The nanobody studied here covers a mostly helical surface of a bacterial DUF2007 domain-containing protein. A tryptophan, a methionine, a tyrosine and some leucines give this surface a hydrophobic character, while glutamates, asparagines and an arginine offer polar partners.

The target sequence is: MENDSKIIEIFSGTPWEAEMVKSLLENAEIESFIKNAAFNSNMYDPIYASGTKVMILESDKSRAKIIVDEYYENLKKRSDD

The starting nanobody is: QVQLQESGGGLVQAGGSLRLSCVASGRLSSSYARVWFRQAPGKERKFVAAIYGSETAYAESVKGRFTISRDNAKNTVHLQMNSLKPEDTAVYYCHSARPGSNEGYWGKGTQVTVSS

In silico complex, binder last:
Amino acid sequence: MENDSKIIEIFSGTPWEAEMVKSLLENAEIESFIKNAAFNSNMYDPIYASGTKVMILESDKSRAKIIVDEYYENLKKRSDD
Amino acid sequence: QVQLQESGGGLVQAGGSLRLSCVASGRLSSSYARVWFRQAPGKERKFVAAIYGSETAYAESVKGRFTISRDNAKNTVHLQMNSLKPEDTAVYYCHSARPGSNEGYWGKGTQVTVSS
């Protein structure tokens, strides 16, 4: 029962990156949610929200990893700037 | 140094629409995402929408109502906001950043007020 409910982190990054990954997972019908790391991110610097995490059920890990890996592949295609 | 400037904010009745624009003063390469955040009074700044390459993402609270798009020829990103609600009232900030980088650009924001 509890093992079937285990929540894991599949991605960590800036707020917009986390929301992009969450959107990709939701399009694949994988439920996910955002866990914000810092209570002070609204005060001073969005870049310190680099601890924004995307959380999923462990049972979805294999499917989610494919999607996250594809996201990283797309980053590589645009990184030559 | 790139500067971002938002426009298109204002006062609108609930159920109405607004279109926000954000113009970059210089060319932003394809490695930059274009992002909208908003901040309601007394609240933390929250993600609204992003476009990165051909991919888009939306906060759950705006999905189906807001559409992000960009015009690369004009260095401009847009946020079409339909079916506006009073809870959409906030200052909307344009942001542009590369993935995995702490560097990025912020606009000064534009006020959107939705009255019931």

All structures and binding outcomes here are predictions, with no laboratory measurement behind them. Residues are numbered sequentially along each chain, not by an antibody scheme. Each round makes substitutions in the template, the best nanobody so far, so a substituted residue always belongs to the binder.

Round 1 combines A57L, P99T and N102A. Ala57 in CDR2 rests against target Glu19 and Met20. In CDR3, Pro99 lies on target Trp16 and Leu75, and Asn102 has no lasting contact. Predicted binding is greatly reduced. The variant cannot be placed reliably on the target, so its contacts are unknown, but the two substitutions at contact positions are the likelier causes.

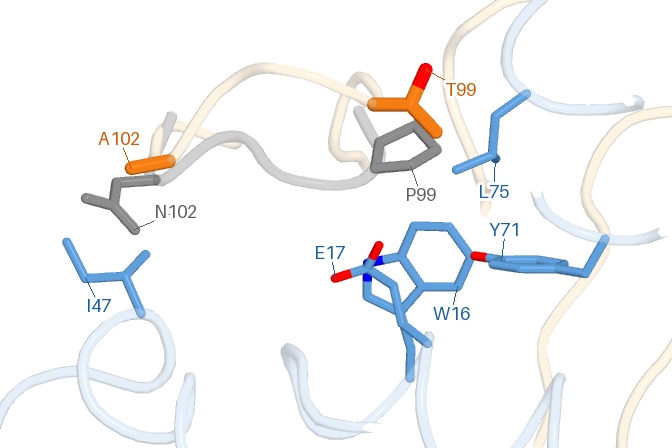
P99T and N102A are overlaid on the template's pose near target Trp16, Glu17 and Leu75, with old side chains gray, new ones orange and target residues blue. The close-ups each come from a single predicted structure, whose polar contacts are dashed; the discussion ignores those that don't recur across predictions.

Round 2 makes A33Y and V35L in CDR1, where both original side chains press against target Trp16. The variant ranks far worse, and its binding geometry is uncertain. Both replacements are larger, so they may fill space that the tryptophan's indole ring needs.

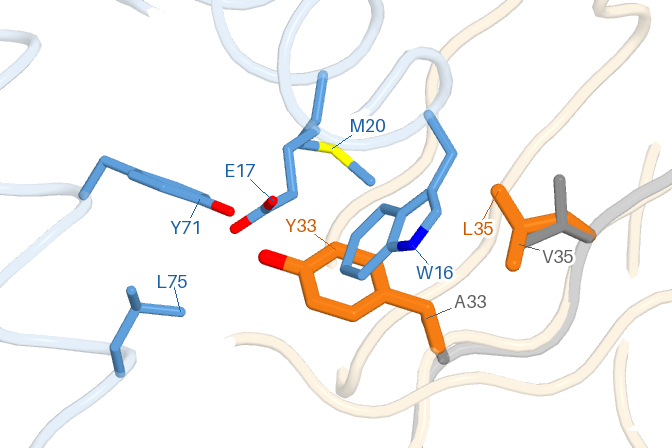
A33Y and V35L are overlaid on the template's pose beside target Trp16, Glu17 and Met20.

Round 3 brings A57W, P99L and G100R. Ala57 meets target Glu19 and Met20, Pro99 meets target Trp16 and Leu75, and Gly100 in CDR3 has a backbone hydrogen bond to target Glu17. Predicted affinity is much lower. No dependable complex emerges, though crowding is plausible when a tryptophan replaces a methyl group already touching the target.

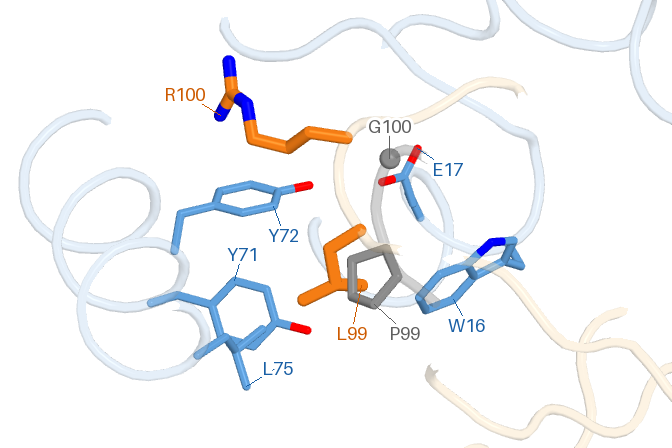
P99L and G100R appear with target Trp16, Glu17 and Leu75.

Round 4 tries S29D, G53S and A57L. Ser29 in CDR1 has no regular partner, Gly53 in CDR2 grazes target Arg78, and Ala57 sits on target Glu19 and Met20. This design is far inferior by the score and has no trustworthy pose. It shares A57L with round 1, which casts suspicion on the leucine.

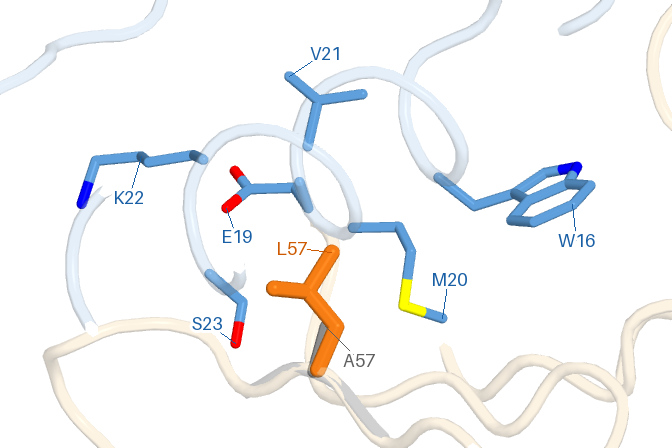
A57L is overlaid on the template's pose near target Glu19, Met20 and Ser23.

Round 5 pairs A57T, at that same contact, with R98K in CDR3, where the arginine brushes target Trp16 and Asp81. The pair is predicted to bind much more weakly, and the new contacts cannot be read. Even threonine's modest branched side chain may be too much against the target helix, although R98K could also contribute.

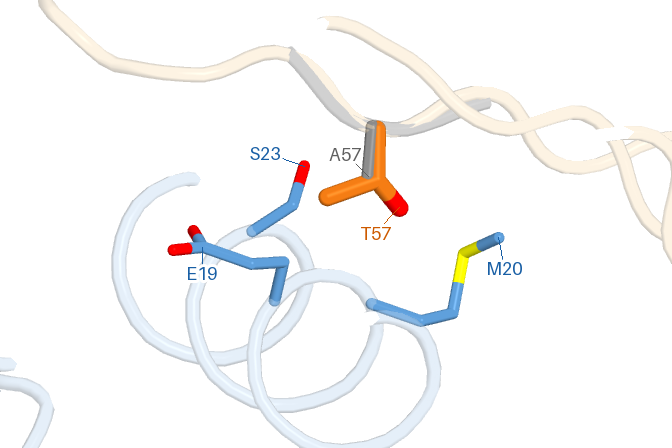
A57T is overlaid on the template's pose beside target Glu19, Met20 and Ser23.

Round 6 introduces S29Y, S30K and G100R. Ser29 has no stable contact, Ser30 in CDR1 skims target Arg78 and Asp81, and Gly100 hydrogen-bonds to target Glu17. Predicted binding is essentially unchanged, and the template stays. Tyr29 just reaches target Asp81, and Lys30 settles against it. Arg100 keeps the backbone bond and adds contact with target Leu75. These additions bring no net gain, perhaps because restraining long, flexible side chains carries its own cost.

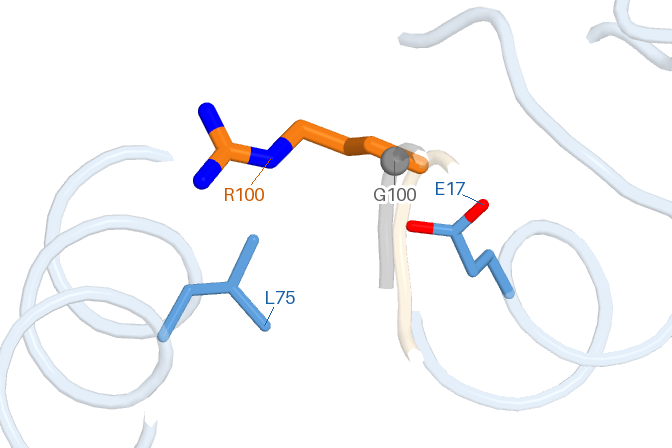
G100R is shown with target Glu17 and Leu75.

Round 7 makes S31D in CDR1 and A50S in CDR2. Ser31 lightly touches target Arg78, as Ala50 does target Trp16 and Met20. The result ranks far worse, with no reliable placement. An aspartate near an arginine might seem attractive, but burying a charge, or a hydroxyl beside hydrophobic groups, could cost more in lost hydration than it returns.

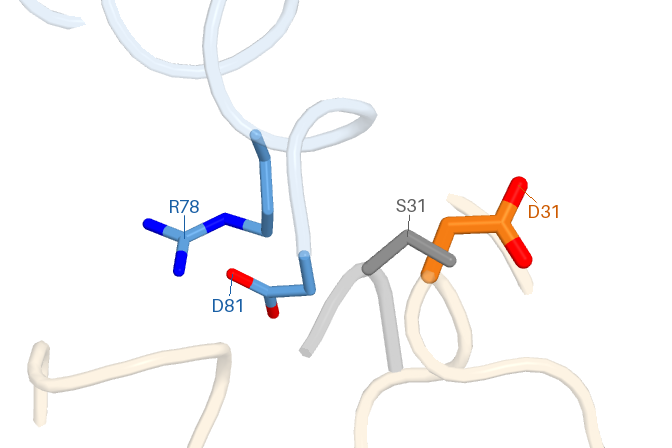
S31D is shown with target Arg78 and Asp81.

Round 8 combines S54G, A57L and N102P. Ser54 in CDR2 grazes target Arg78, Ala57 lies against target Glu19 and Met20, and Asn102 has no fixed partner. Predicted affinity is far lower, and the pose is unresolved. A57L has now fared badly with three different sets of companions, suggesting that this position has little room.

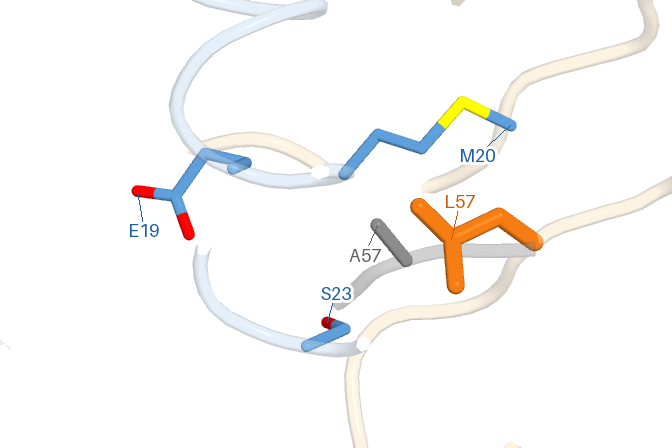
A57L appears with target Glu19, Met20 and Ser23.

Round 9 tests E55F and P99L. Glu55 in CDR2 lies across target Met20 and Leu24, while Pro99 contacts target Trp16 and Leu75. Predicted binding is sharply reduced, leaving no dependable contacts to inspect. Proline's compact ring also constrains the backbone, so replacing it may disturb the shape of CDR3. The phenylalanine could be a poor fit too.

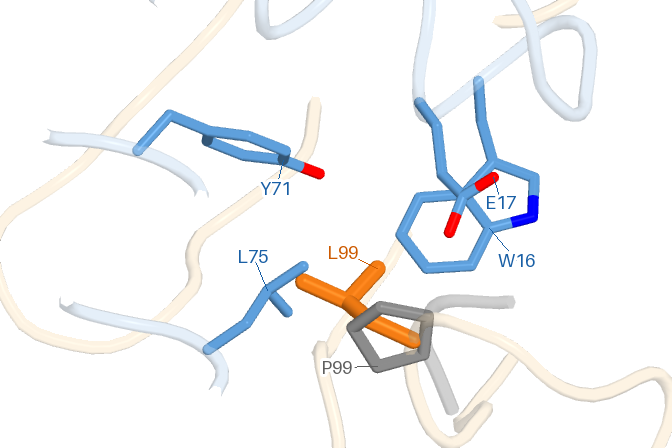
P99L appears with target Trp16, Glu17, Tyr71 and Leu75.

Round 10 makes A50G and Y52W in CDR2. Ala50 is in faint contact with target Trp16 and Met20, and Tyr52 nestles among target Trp16, Leu75 and Arg78. By the score, the variant is far inferior, and its placement is uncertain. Tryptophan may be too broad for the tyrosine's space, or glycine may loosen the strand leading into the loop.

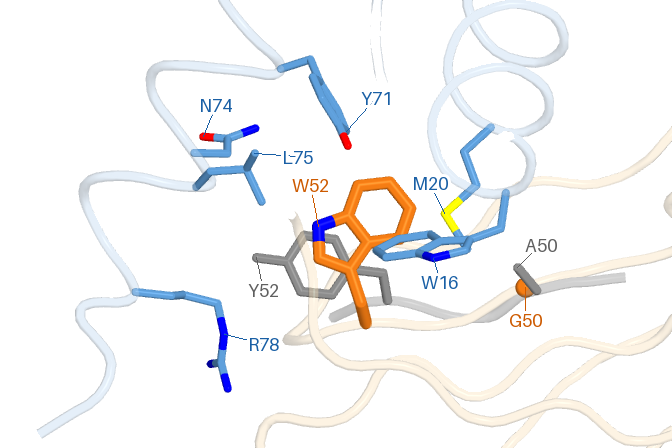
Y52W and A50G are shown with target Trp16, Met20, Leu75 and Arg78.

Round 11 tries S31A and A33G. Ser31 brushes target Arg78, and Ala33 presses on target Trp16. The variant ranks better and becomes the template. Ala31 still only grazes the arginine, Gly33 now makes just slight contact with the tryptophan, and binder Pro99 gains contact with target Glu17. Removing a methyl group may let the tryptophan sit more comfortably, which would fit round 2, but neither substitution is tested alone.

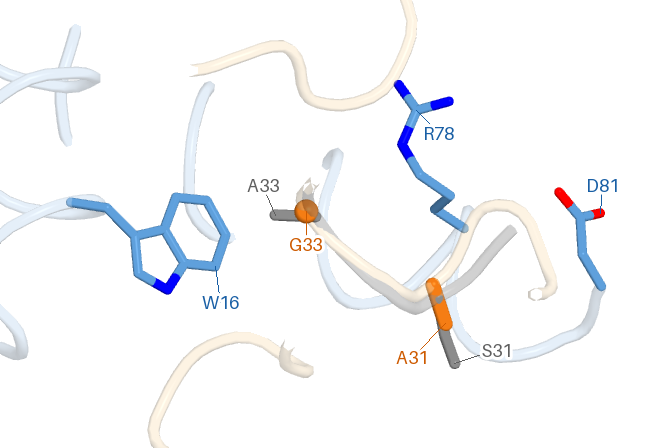
S31A and A33G appear with target Trp16, Arg78 and Asp81.

Round 12 adds S30T, A97M and R98K to this new template. Ser30 skims target Arg78, while Ala97 and Arg98 in CDR3 just reach target Trp16. The design is predicted to bind far more weakly and has no well-defined pose. Methionine may crowd the tryptophan, though R98K was also present in the poorly ranked round 5.

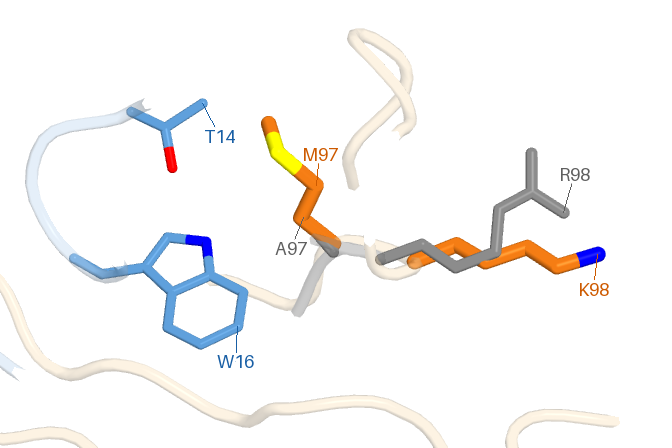
A97M and R98K are overlaid on the template's pose near target Thr14 and Trp16.

Round 13 makes S30N and A97L, replacing the same light contacts with target Arg78 and Trp16, respectively. Predicted binding is greatly reduced, and the complex cannot be modelled with confidence. Binder Arg98 is intact this time, which makes excess bulk at position 97 a likelier explanation, although position 30 changes in both rounds. A light contact need not mean spare room.

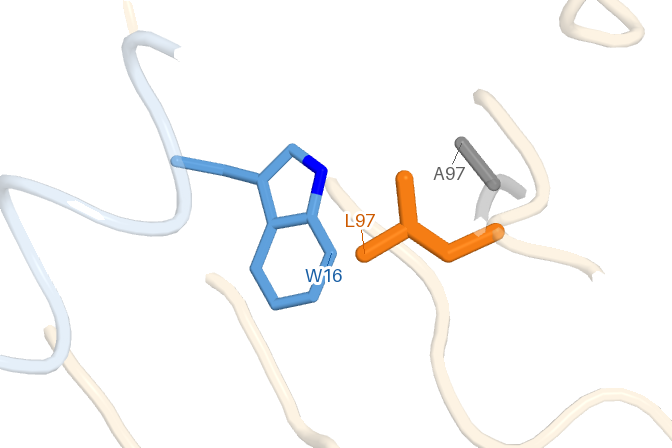
A97L is overlaid on the template's pose beside target Trp16.

Round 14 pairs T56I with N102A. Thr56 in CDR2 has a backbone hydrogen bond to target Ser23, and in this template Asn102 grazes target Thr14. Predicted affinity is lower. Ile56 keeps the hydrogen bond, and Ala102 lightly touches target Tyr48, so the contacts do not explain the decline.

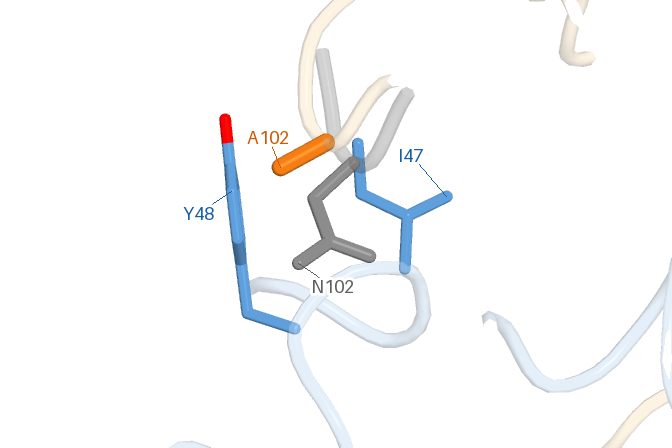
N102A is shown near target Ile47 and Tyr48, with the template overlaid on the variant's pose.

Round 15 combines Y52Q with T56I. Tyr52 contacts target Trp16, Leu75 and Arg78, and Thr56 has its backbone bond to target Ser23. The variant ranks worse. Gln52 stays against target Trp16 and gains packing and a hydrogen bond with target Tyr71, but gives up the leucine and arginine. Ile56 retains its bond. Binder Trp106 gains contact with target Tyr48, while binder Pro99 loses its packing against target Trp16 and Glu17. The new hydrogen bond may not repay the loss of an aromatic ring, though T56I could share the blame.

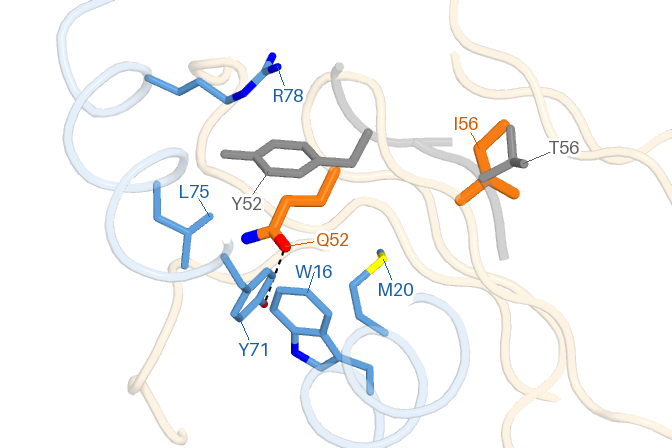
Y52Q and T56I appear with target Trp16, Tyr71, Leu75 and Arg78.

Round 16 makes Y52F and G104S. Tyr52 again starts among target Trp16, Leu75 and Arg78, and Gly104 in CDR3 has no persistent contact. Predicted binding is improved, and both substitutions enter the template. The pose shifts, with Phe52 keeping the tyrosine's partners and adding target Met20 and Tyr71. Binder Ala97 closes onto target Trp16, while binder Gly100 loses its hydrogen bond to target Glu17. Without its hydroxyl, the ring probably settles better among hydrophobic neighbours. Ser104 finds no steady partner, but an indirect effect remains possible.

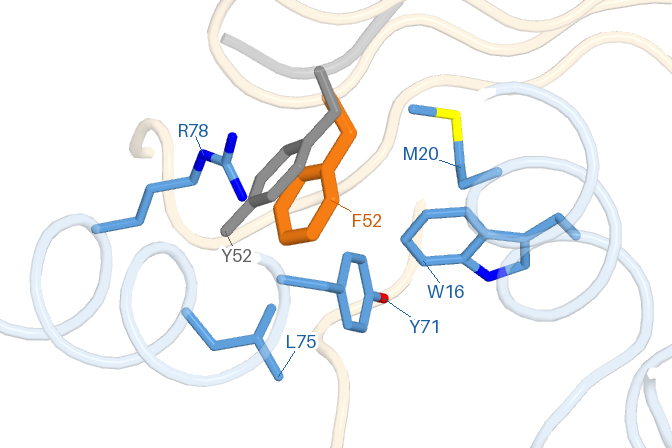
Y52F is shown among target Trp16, Met20, Tyr71, Leu75 and Arg78.

Round 17 changes CDR2 with S54Y, E55L and A57G. In the current template, Ser54 brushes target Arg78, Glu55 rests on target Leu24, and Ala57 on target Met20. The variant is predicted to bind more tightly and becomes the template. In a shifted pose, Leu55 contacts target Met20, Leu24, Tyr71 and Asn74. Tyr54 also lies against that asparagine, and both it and binder Phe52 form backbone hydrogen bonds to it. Gly57 only skims target Met20 and Ser23.

The backbone bond to target Ser23 passes from binder Thr56 to Tyr58, and binder Lys63 trades a salt bridge with target Glu26 for a hydrogen bond to target Asn27. Leucine plausibly suits this largely hydrophobic patch better than glutamate, and glycine may ease the fit where larger residues fared badly. The three effects cannot be separated.

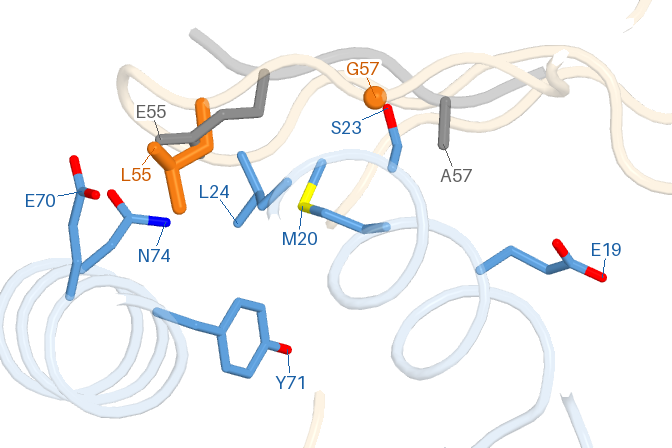
E55L and A57G appear with target Met20, Ser23, Leu24, Tyr71 and Asn74.

Round 18 tries G53R, T56D and P99I. Gly53 grazes target Asn74 and Arg78, Thr56 skims target Met20 and Leu24, and Pro99 sits against target Trp16, Glu17 and Leu75. Predicted affinity is much lower. Arg53 and Asp56 make only marginal contacts. Ile99 no longer packs against target Leu75, nor binder Phe52 against target Arg78. Losing proline may again distort CDR3, and an aspartate beside hydrophobic residues may add a penalty.

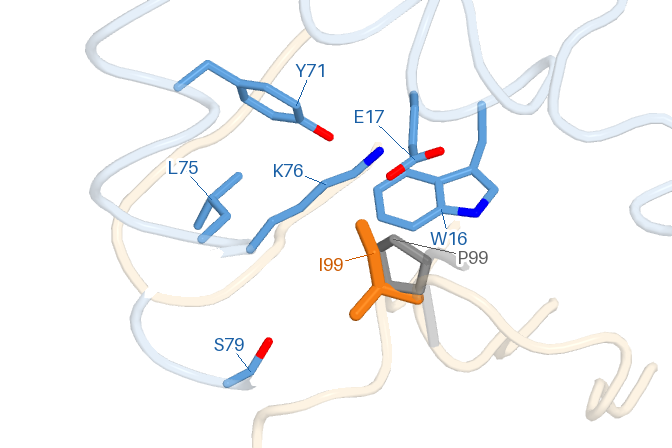
P99I is shown with target Trp16, Glu17, Tyr71 and Leu75.

The best design is the template from round 17, carrying S31A, A33G, Y52F, S54Y, E55L, A57G and G104S. It ranks far better than the starting nanobody, and its interface is predicted with confidence.

Its sequence is: QVQLQESGGGLVQAGGSLRLSCVASGRLSSAYGRVWFRQAPGKERKFVAAIFGYLTGYAESVKGRFTISRDNAKNTVHLQMNSLKPEDTAVYYCHSARPGSNESYWGKGTQVTVSS

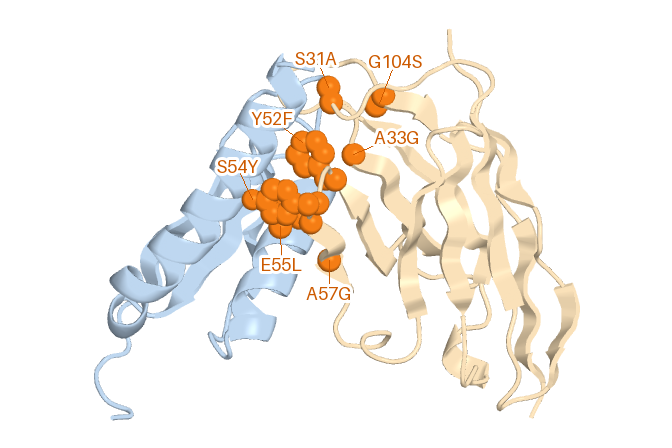
The final complex shows the target in pale blue and the binder in pale orange, with side chains that differ from the start as orange spheres.

The predictions favor a binder that surrounds target Trp16 without crowding it. Binder Val35, Phe52, Ala97 and Pro99 do this together with framework Phe37 and Phe47. Phenylalanine at position 52 and leucine at 55 link the target's Met20 region to its Tyr71 region through largely hydrophobic contacts. Backbone hydrogen bonds join binder positions 52 and 54 to target Asn74, and position 58 to target Ser23. Further hydrogen bonds run from binder Ser30 to target Asp81 and from binder Lys63 to target Asn27.

Because substitutions always came in groups, the preference at any one position is an inference. With that caution, the predictions favor keeping binder positions 33, 57 and 97 small and retaining proline at 99. Extra contacts from long basic side chains at 30 and 100 bring no evident predicted benefit. The patterns to avoid are added bulk beside target Trp16, tryptophan or glutamine at binder position 52, and anything larger than alanine at 57.